# Shaping a minibinder for Kocuria Hsp90

The target is the molecular chaperone Hsp90 from Kocuria, possibly a single domain of it.

Target sequence: MITGTLESIDGAENIVLTRDVPAPIDEVWDAFTVSGRLALWFGTWSGDPASGEVEVSMAFEEEAGSEPYVIVACDKPRHLRVHNLHEDPAQIWTVDVQFSETEGGTHVKFAMPLPPGMEVKYVGAGWEYYLDRMVETVETGQISTKEWPPYEALMAEYESELG

Starting minibinder: SRLEEVKRRLRRLRDRIREGGPSDSSFFYFFRDIYRYYSALAGEDGDEELVEEIEELFEEILSLLSESQ

The predicted pose of the binder on its target:
Amino acid sequence: MITGTLESIDGAENIVLTRDVPAPIDEVWDAFTVSGRLALWFGTWSGDPASGEVEVSMAFEEEAGSEPYVIVACDKPRHLRVHNLHEDPAQIWTVDVQFSETEGGTHVKFAMPLPPGMEVKYVGAGWEYYLDRMVETVETGQISTKEWPPYEALMAEYESELG
Amino acid sequence: SRLEEVKRRLRRLRDRIREGGPSDSSFFYFFRDIYRYYSALAGEDGDEELVEEIEELFEEILSLLSESQ
């Protein structure tokens, strides 16, 4: 079952995905913002966040090395917004993550602006995969073991539901 | 061009997956190049042959990723 919807935010179409994580908000925040925690499901970062920039690498990055990211918002524990640093606007993507407390733990709202005409199934199924890995690592404290092939079925579901 | 760069990156990704199999990062790199493709397409008149070549690479990489091998 998909969690993603399309939502207009600040004049741009966004894919918006959600998770309810059975953990305190500070632990879920750490899964996105502490490099050793992020490494369990996505990648690492280094540098000084106070400078407004960090270097981000995917977990198994071999060739390109790291990529600089700009920190637009880091309002612990409720709001993280970042985008990669690039002089070409066509090379820039943004992720926006909002966290709120719930009776059972933490609600996560993950948003990403999309270029016009982008087929939503790619980003939709992709972020379903990575967000499931995030939840797994918060619950287990261990590196995620989830693999991609089961998530390919969600691409068809995204096409059916959101077009 | 931006589209030629996208094609070059997709070929590199495809070749890497063929040689060593997919990794946890392979889909993110694929997603990134798809994002770049659509972003570039919004700002450029597409060369139809180049667009077709890129979309064929999408299909090849998806096939490799879904085989879990």
């Amino acid at each position: 079952m998909i969690t993603g919807t399309l939502e207009s935010i600040d004049g741009a179409e966004n894919i918006v995905l959600t998770r309810d994580v059975p953990a305190p908000i500070d632990e879920v925040w750490d899964a996105f913002t502490v490099s050793g925690r992020l490494a369990l499901w996505f990648g690492t970062w280094s540098g000084d966040p106070a400078s407004g920039e960090v270097e981000v690498s995917m977990a198994f990055e071999e060739e390109a090395g790291s990529e600089p990211y700009v920190i637009v918002a880091c309002d612990k524990p409720r709001h993280l917004r970042v985008h990669n640093l690039h002089e070409d606007p066509a090379q820039i993507w943004t992720v926006d993550v909002q966290f709120s407390e719930t009776e059972g733990g933490t609600h996560v709202k993950f948003a990403m602006p999309l270029p016009p005409g982008m087929e939503v199934k790619y980003v939709g199924a992709g972020w379903e995969y990575y967000l499931d890995r995030m939840v797994e690592t918060v619950e287990t404290g261990q590196i995620s073991t989830k693999e991609w092939p089961p998530y390919e079925a969600l691409m068809a579901e995204y096409e059916s539901e959101l077009g | 061009s931006r589209l030629e760069e996208v094609k070059r990156r997709l070929r590199r990704l495809r070749d890497r997956i063929r040689e060593g199999g997919p990794s946890d990062s392979s889909f993110f790199y694929f997603f990134r190049d798809i994002y770049r493709y659509y972003s570039a397409l919004a700002g450029e008149d597409g060369d139809e042959e180049l667009v077709e070549e890129i979309e064929e690479l999408f299909e090849e990489i998806l096939s490799l990723l879904s085989e879990s091998q």

All structures and binding effects described here come from computation, and none has been measured.

## The binder's second helix

What does F27T/Y29E/I34V do to the starting design, our first reference? It is predicted to be severely damaging. In the reference, binder F27 rests against target Y130 and W148, Y29 against target M58 and E61, and I34 against target Y122. All three side chains shrink, plausibly giving up hydrophobic packing, but the variant has no reliable pose to inspect.

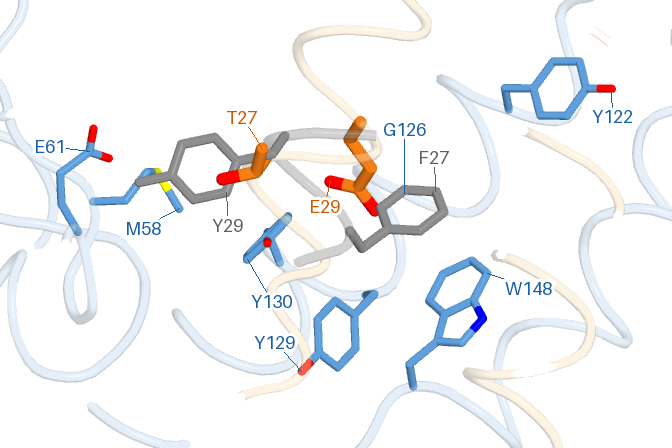
Y29E and F27T overlaid on the reference pose near target M58, E61, Y130 and W148, with old side chains gray, new ones orange and target residues blue. Throughout, dashed lines are the polar contacts of just the one model drawn; some don't hold up in repeat predictions, and the text doesn't count them.

How does F31W/R36A/L62E fare? The modelled interaction gets much weaker, and the binder's placement becomes uncertain. Binder F31 originally just grazes target V123, while R36 hydrogen-bonds to target Q91 and L62 leans on target M155. A bulky tryptophan or a charge beside methionine could be responsible.

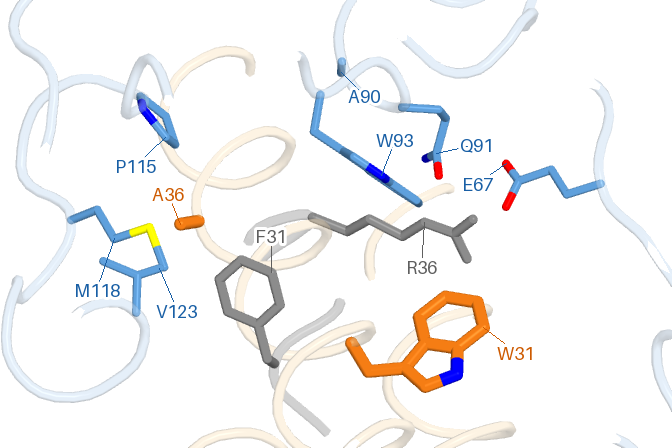
F31W and R36A laid onto the reference pose beside target Q91, W93 and V123.

What about Y29E/R36T/Y38F? This set is predicted to be tolerated, with no real gain, so the reference stays. Binder E29 lets go of the target, T36 touches target Q91 without the old hydrogen bond, and F38 loses its bond to target E119 while meeting Y122. Those bonds seem dispensable here, though a new one from binder R9 to target Q91 may compensate.

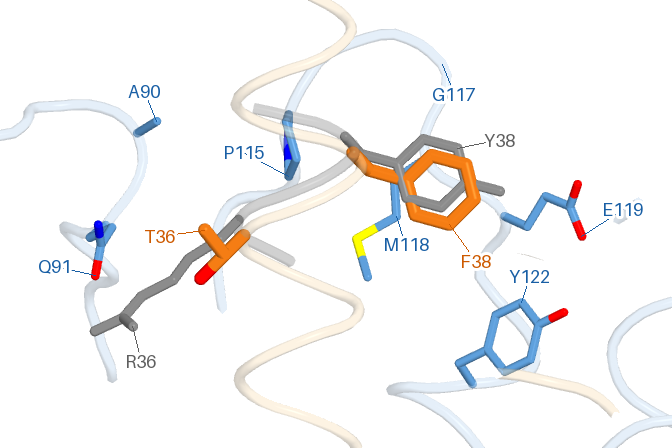
Y38F and R36T with target Q91, M118, E119 and Y122.

Does R2Y/Y29R/R36G change the picture? Predicted affinity stays about the same, and nothing is carried forward. Binder R29 forms salt bridges with target E61 and E63, but Y2 gives up the bridge to target D88, and G36 hardly reaches target Q91. Gains and losses may cancel.

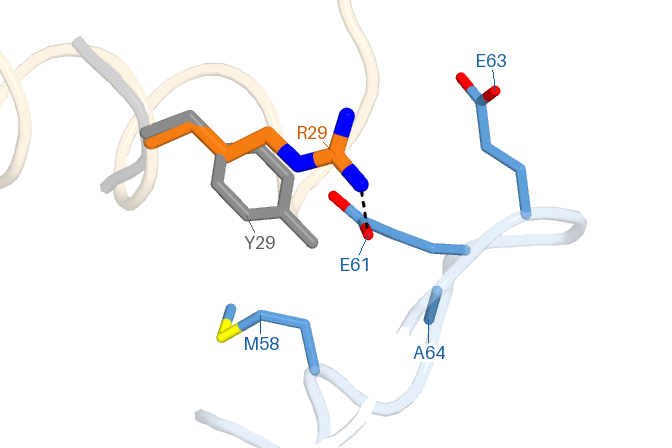
Y29R beside target M58, E61 and E63.

What follows from F31L/R36I/S66N? It is expected to enhance affinity and becomes the reference. Where binder F31 only brushed the target, L31 settles against target Y122 and G126, suggesting that a branched aliphatic chain fits better than a flat ring. I36 keeps packing against target Q91 without a hydrogen bond. On the third helix, N66 retains serine's bond to target E152 and adds one to W148, as suits an amide that can both donate and accept. No substitution can be credited alone.

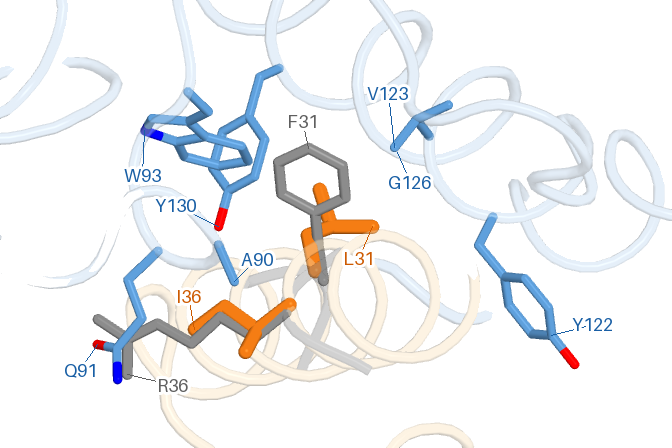
F31L and R36I near target Q91, Y122 and G126.

## Around target W93 and Y130

How does the reference respond to Y35V/L65M? The modelled interaction gets weaker. Binder Y35 lies against target W93 and hydrogen-bonds to the backbone of P113. Valine keeps contact with target M112, P115 and M118 but loses both of those interactions, and binder Y38 loses its bond to target E119. Closer packing of binder M65 against target W148 apparently cannot make up the difference.

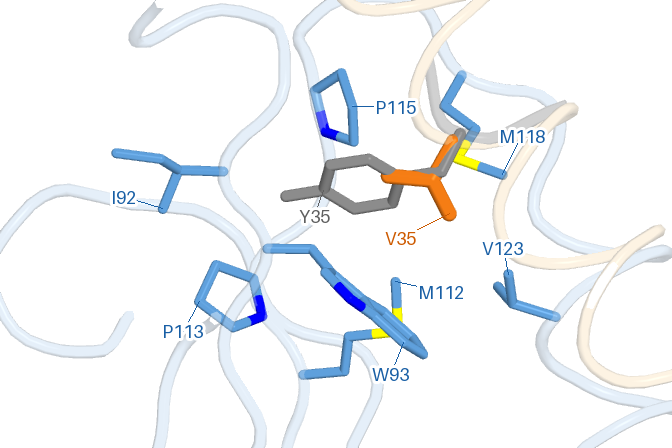
Y35V among target W93, M112, P113, P115 and M118.

What happens with R2K/D24F/R32Q? It is expected to reduce affinity sharply. The original binder residues form salt bridges with target D88, R133 and E67, respectively, and all are lost. K2 and Q32 find no lasting partner, F24 lies against target F42 and Y130, and the binder shifts. The new hydrophobic contacts seem a poor exchange.

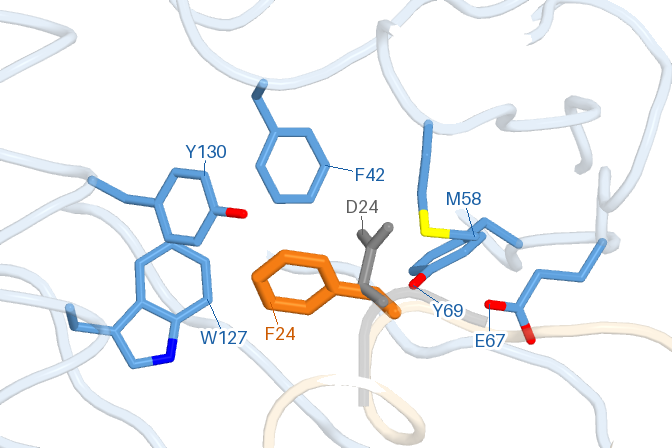
D24F near target F42, M58 and Y130, with the old binder laid onto the new pose.

And R32N/A40F? The pair is predicted to be highly damaging, leaving no trustworthy bound arrangement. Binder R32 pairs with target E67 while lying along W93, a span asparagine is probably too short to cover. A40 just grazes target A90, where a phenyl ring might crowd the loop.

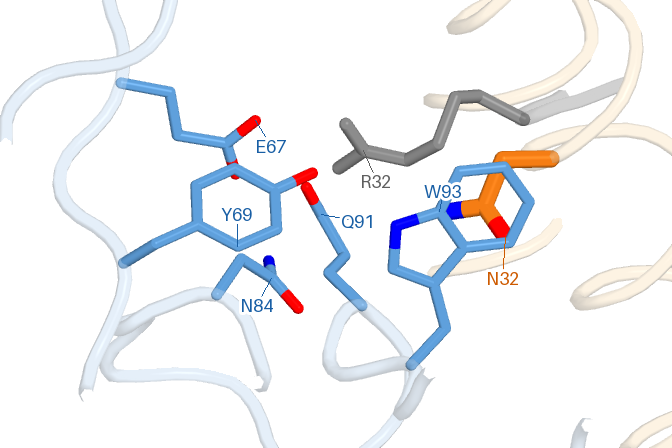
R32N overlaid on the reference pose near target E67 and W93.

Where does D24Y/Y38R lead? It leads to a weaker modelled interaction. In the binder's loop, Y24 adds packing against target F42 and M58 but cannot form aspartate's salt bridge with R133. R38 turns tyrosine's hydrogen bond with target E119 into a salt bridge. Nearby packing is both gained and lost, so the contacts offer no clear explanation.

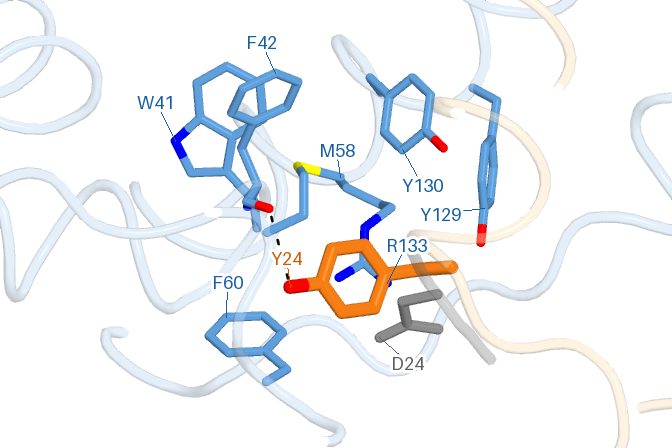
D24Y with target F42, M58, F60 and R133.

What is the effect of D24S/F27T/L31F? Predicted affinity falls steeply, and no dependable pose emerges. Binder F27 spreads across target G126, Y129, Y130 and W148, a largely aromatic surface that threonine is unlikely to cover. The trial also removes the charge facing target R133 and reverses F31L, so the cause may be shared.

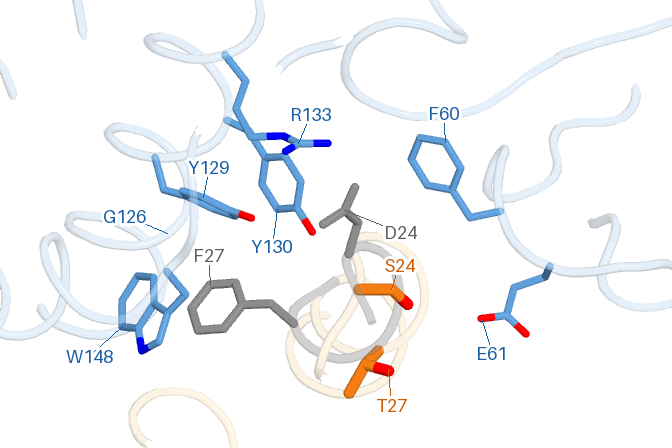
D24S and F27T placed on the reference pose beside target Y130, R133 and W148.

How about F28Y/R32H/F58Y? This is expected to reduce affinity greatly, with the bound geometry left unresolved. Binder F28 sits among target F42, M58, W93 and Y130, where an added hydroxyl may be costly to bury. H32 is shorter than arginine and mostly neutral, so it probably pairs poorly with target E67. Binder F58 only skims target Y122 in the reference.

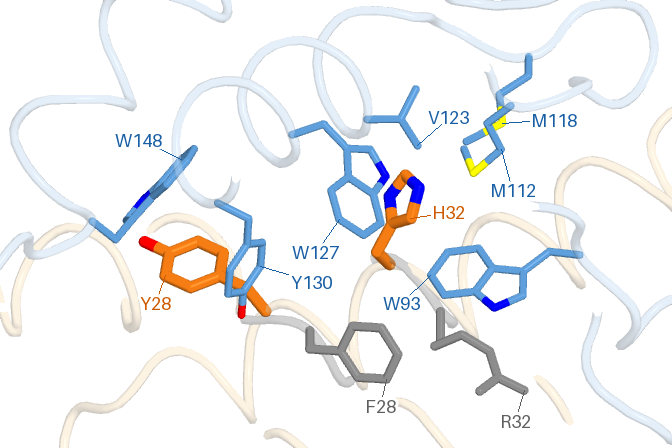
F28Y and R32H superimposed on the reference pose near target W93, W127 and Y130.

## From target M58 across to E152

What does Y29E/I34V do as a pair? It is predicted to be advantageous and becomes the reference. Binder E29 releases target M58 and E61, while V34 still touches target Y122. Binder F30 and Y38 now reach that tyrosine too, and F28 gains target W127, although D24 loses its bonds to target Y130 and R133. Smaller side chains may let the helix settle more closely. Both substitutions also appeared in the first trial, which points to F27T as the likely problem there, though the background differs.

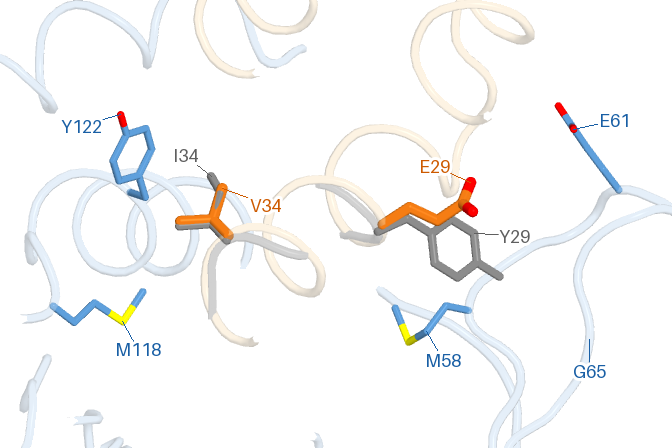
Y29E and I34V with target M58, E61 and Y122.

How does F27P/Y38F/N66S compare? The modelled interaction gets far weaker, and the binder cannot be placed with assurance. Proline removes the ring facing target Y130 and W148 and may distort the helix. The other substitutions remove the hydroxyl bonded to target E119 and the amide bonded to target W148 and E152. Since Y38F appeared in a tolerated set and S66 in the start, F27P is the main suspect.

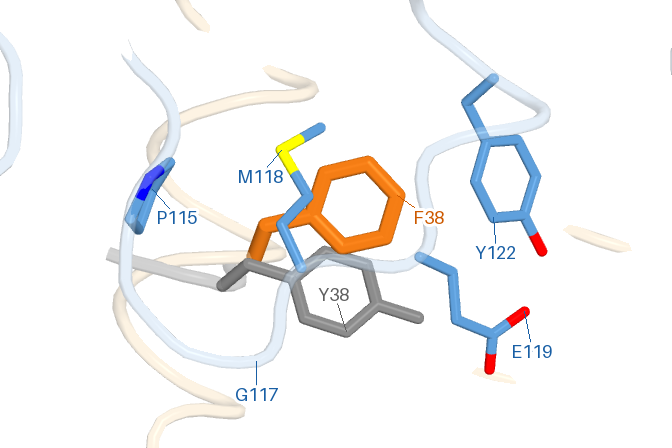
Y38F laid onto the reference pose beside target P115, M118, E119 and Y122.

What comes of R32K/L65S/N66H? It is expected to reduce affinity. Binder K32 preserves arginine's contacts with target E67 and W93, and position 65 remains marginal. H66 still bonds to target E152 but no longer to W148. That is the most visible loss, though subtler costs from lysine or serine remain possible.

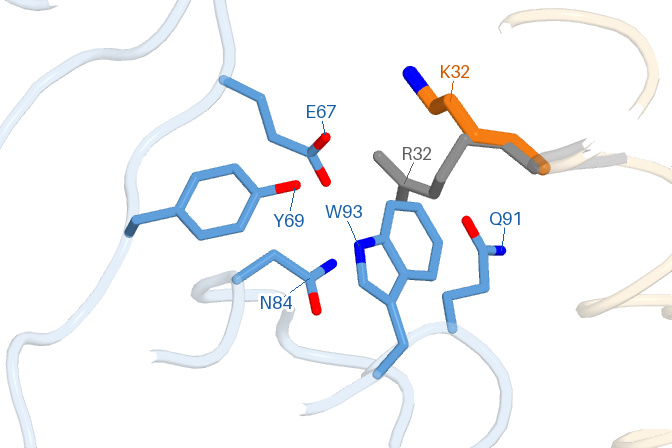
R32K near target E67, Y69 and W93.

What if the combination is F27T/R32K/N66S instead? The predicted damage is large, and no convincing complex results. Lysine kept its bridge to target E67 in the previous trial, and serine bonded to target E152 in the start. Taking binder F27 off the target's aromatic surface again seems the likeliest cause.

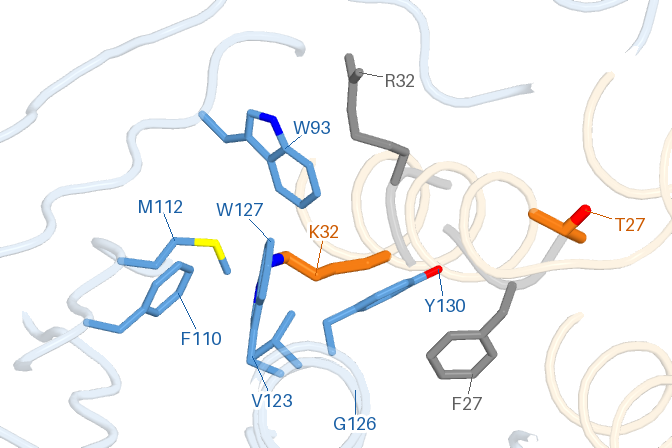
F27T and R32K overlaid on the reference pose with target W93, G126 and Y130.

## The target's aromatic surface near F42 and W127

How does S25D/F28L/Y35L turn out? It is predicted to be strongly damaging, and its pose is doubtful. Binder D25 puts a charge where serine touched target M58. The leucines replace two rings that both meet target W93, and L35 cannot supply tyrosine's bond to the backbone of target P113. Any of these could contribute.

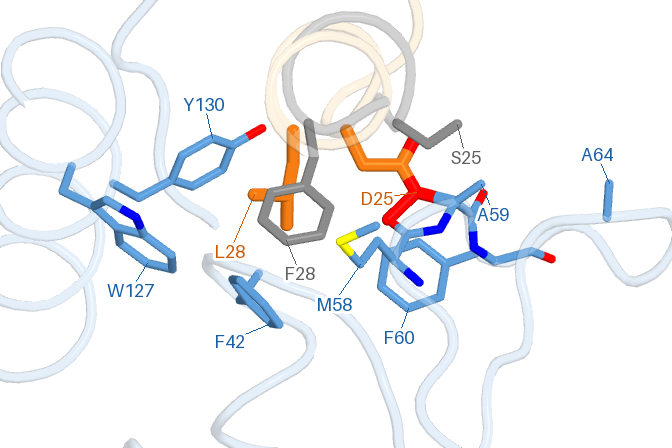
F28L and S25D near target F42, M58, W127 and Y130.

And F28L/L31V/A40G? The modelled interaction again gets much weaker. Binder L28 keeps target F42, M58, W127 and Y130 as neighbours, but loses W93 and the backbone hydrogen bond to Y130. V31 touches target V123 in place of Y122 and G126, while position 40 stays peripheral. The shorter side chains probably fill the surface less well, and glycine may loosen the helix.

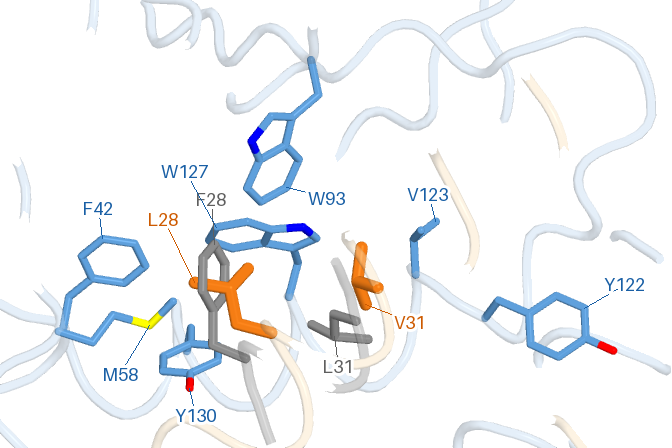
F28L and L31V among target F42, W93, Y122, V123 and W127.

What does S25A/F27T/L31F bring? A large drop in affinity is expected, with no well-defined binding mode. Binder A25 only removes a hydroxyl beside target M58, and F31 was compatible with the starting pose, though it may forfeit leucine's fit against target Y122 and G126. Suspicion falls once more on losing the binder's ring at 27.

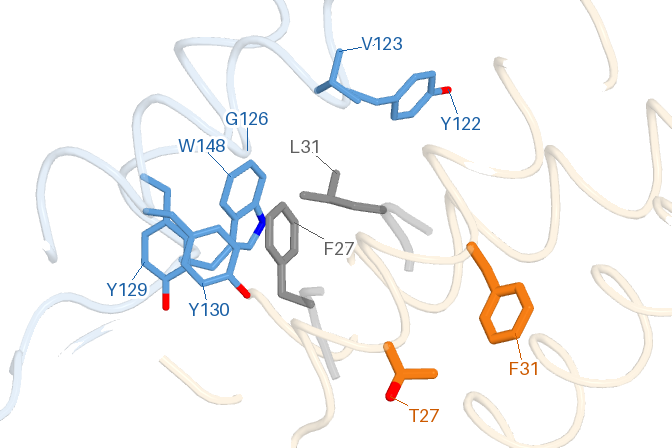
F27T and L31F placed on the reference pose near target Y122, G126, Y130 and W148.

## The whole interface

The best design carries Y29E/F31L/I34V/R36I/S66N. Its interface is confidently modelled, and its predicted binding is far better than that of the start.

Final sequence: SRLEEVKRRLRRLRDRIREGGPSDSSFFEFLRDVYIYYSALAGEDGDEELVEEIEELFEEILSLLNESQ

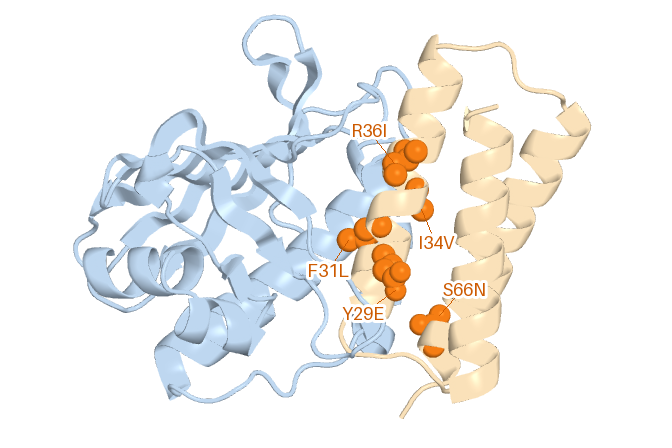
The final complex, with the target pale blue, the binder pale orange and side chains that differ from the start as orange spheres.

The predictions favor a binder whose second helix presents large rings to the target's aromatic and methionine side chains. Binder F27 covers target Y129, Y130 and W148, F28 sits among target F42, M58, W93 and W127, and Y35 combines packing against target W93 with a bond to the backbone of P113. Beside them, the favored residues are moderately sized and aliphatic, with binder L31 and V34 against target Y122.

Among polar contacts, the predictions favor a long, positive R32 facing target E67 and an amide at binder position 66 linking target W148 and E152. Binder positions 29 and 36 appear more permissive, and the bonds from binder R2, D24 and Y38 can each be lost in some combination without a predicted penalty.

They disfavor shrinking the binder's rings at 27, 28 or 35, adding a hydroxyl at 28, and replacing R32. Because substitutions always come in groups here, these preferences are inferences, with the most consistent evidence supporting phenylalanine at 27.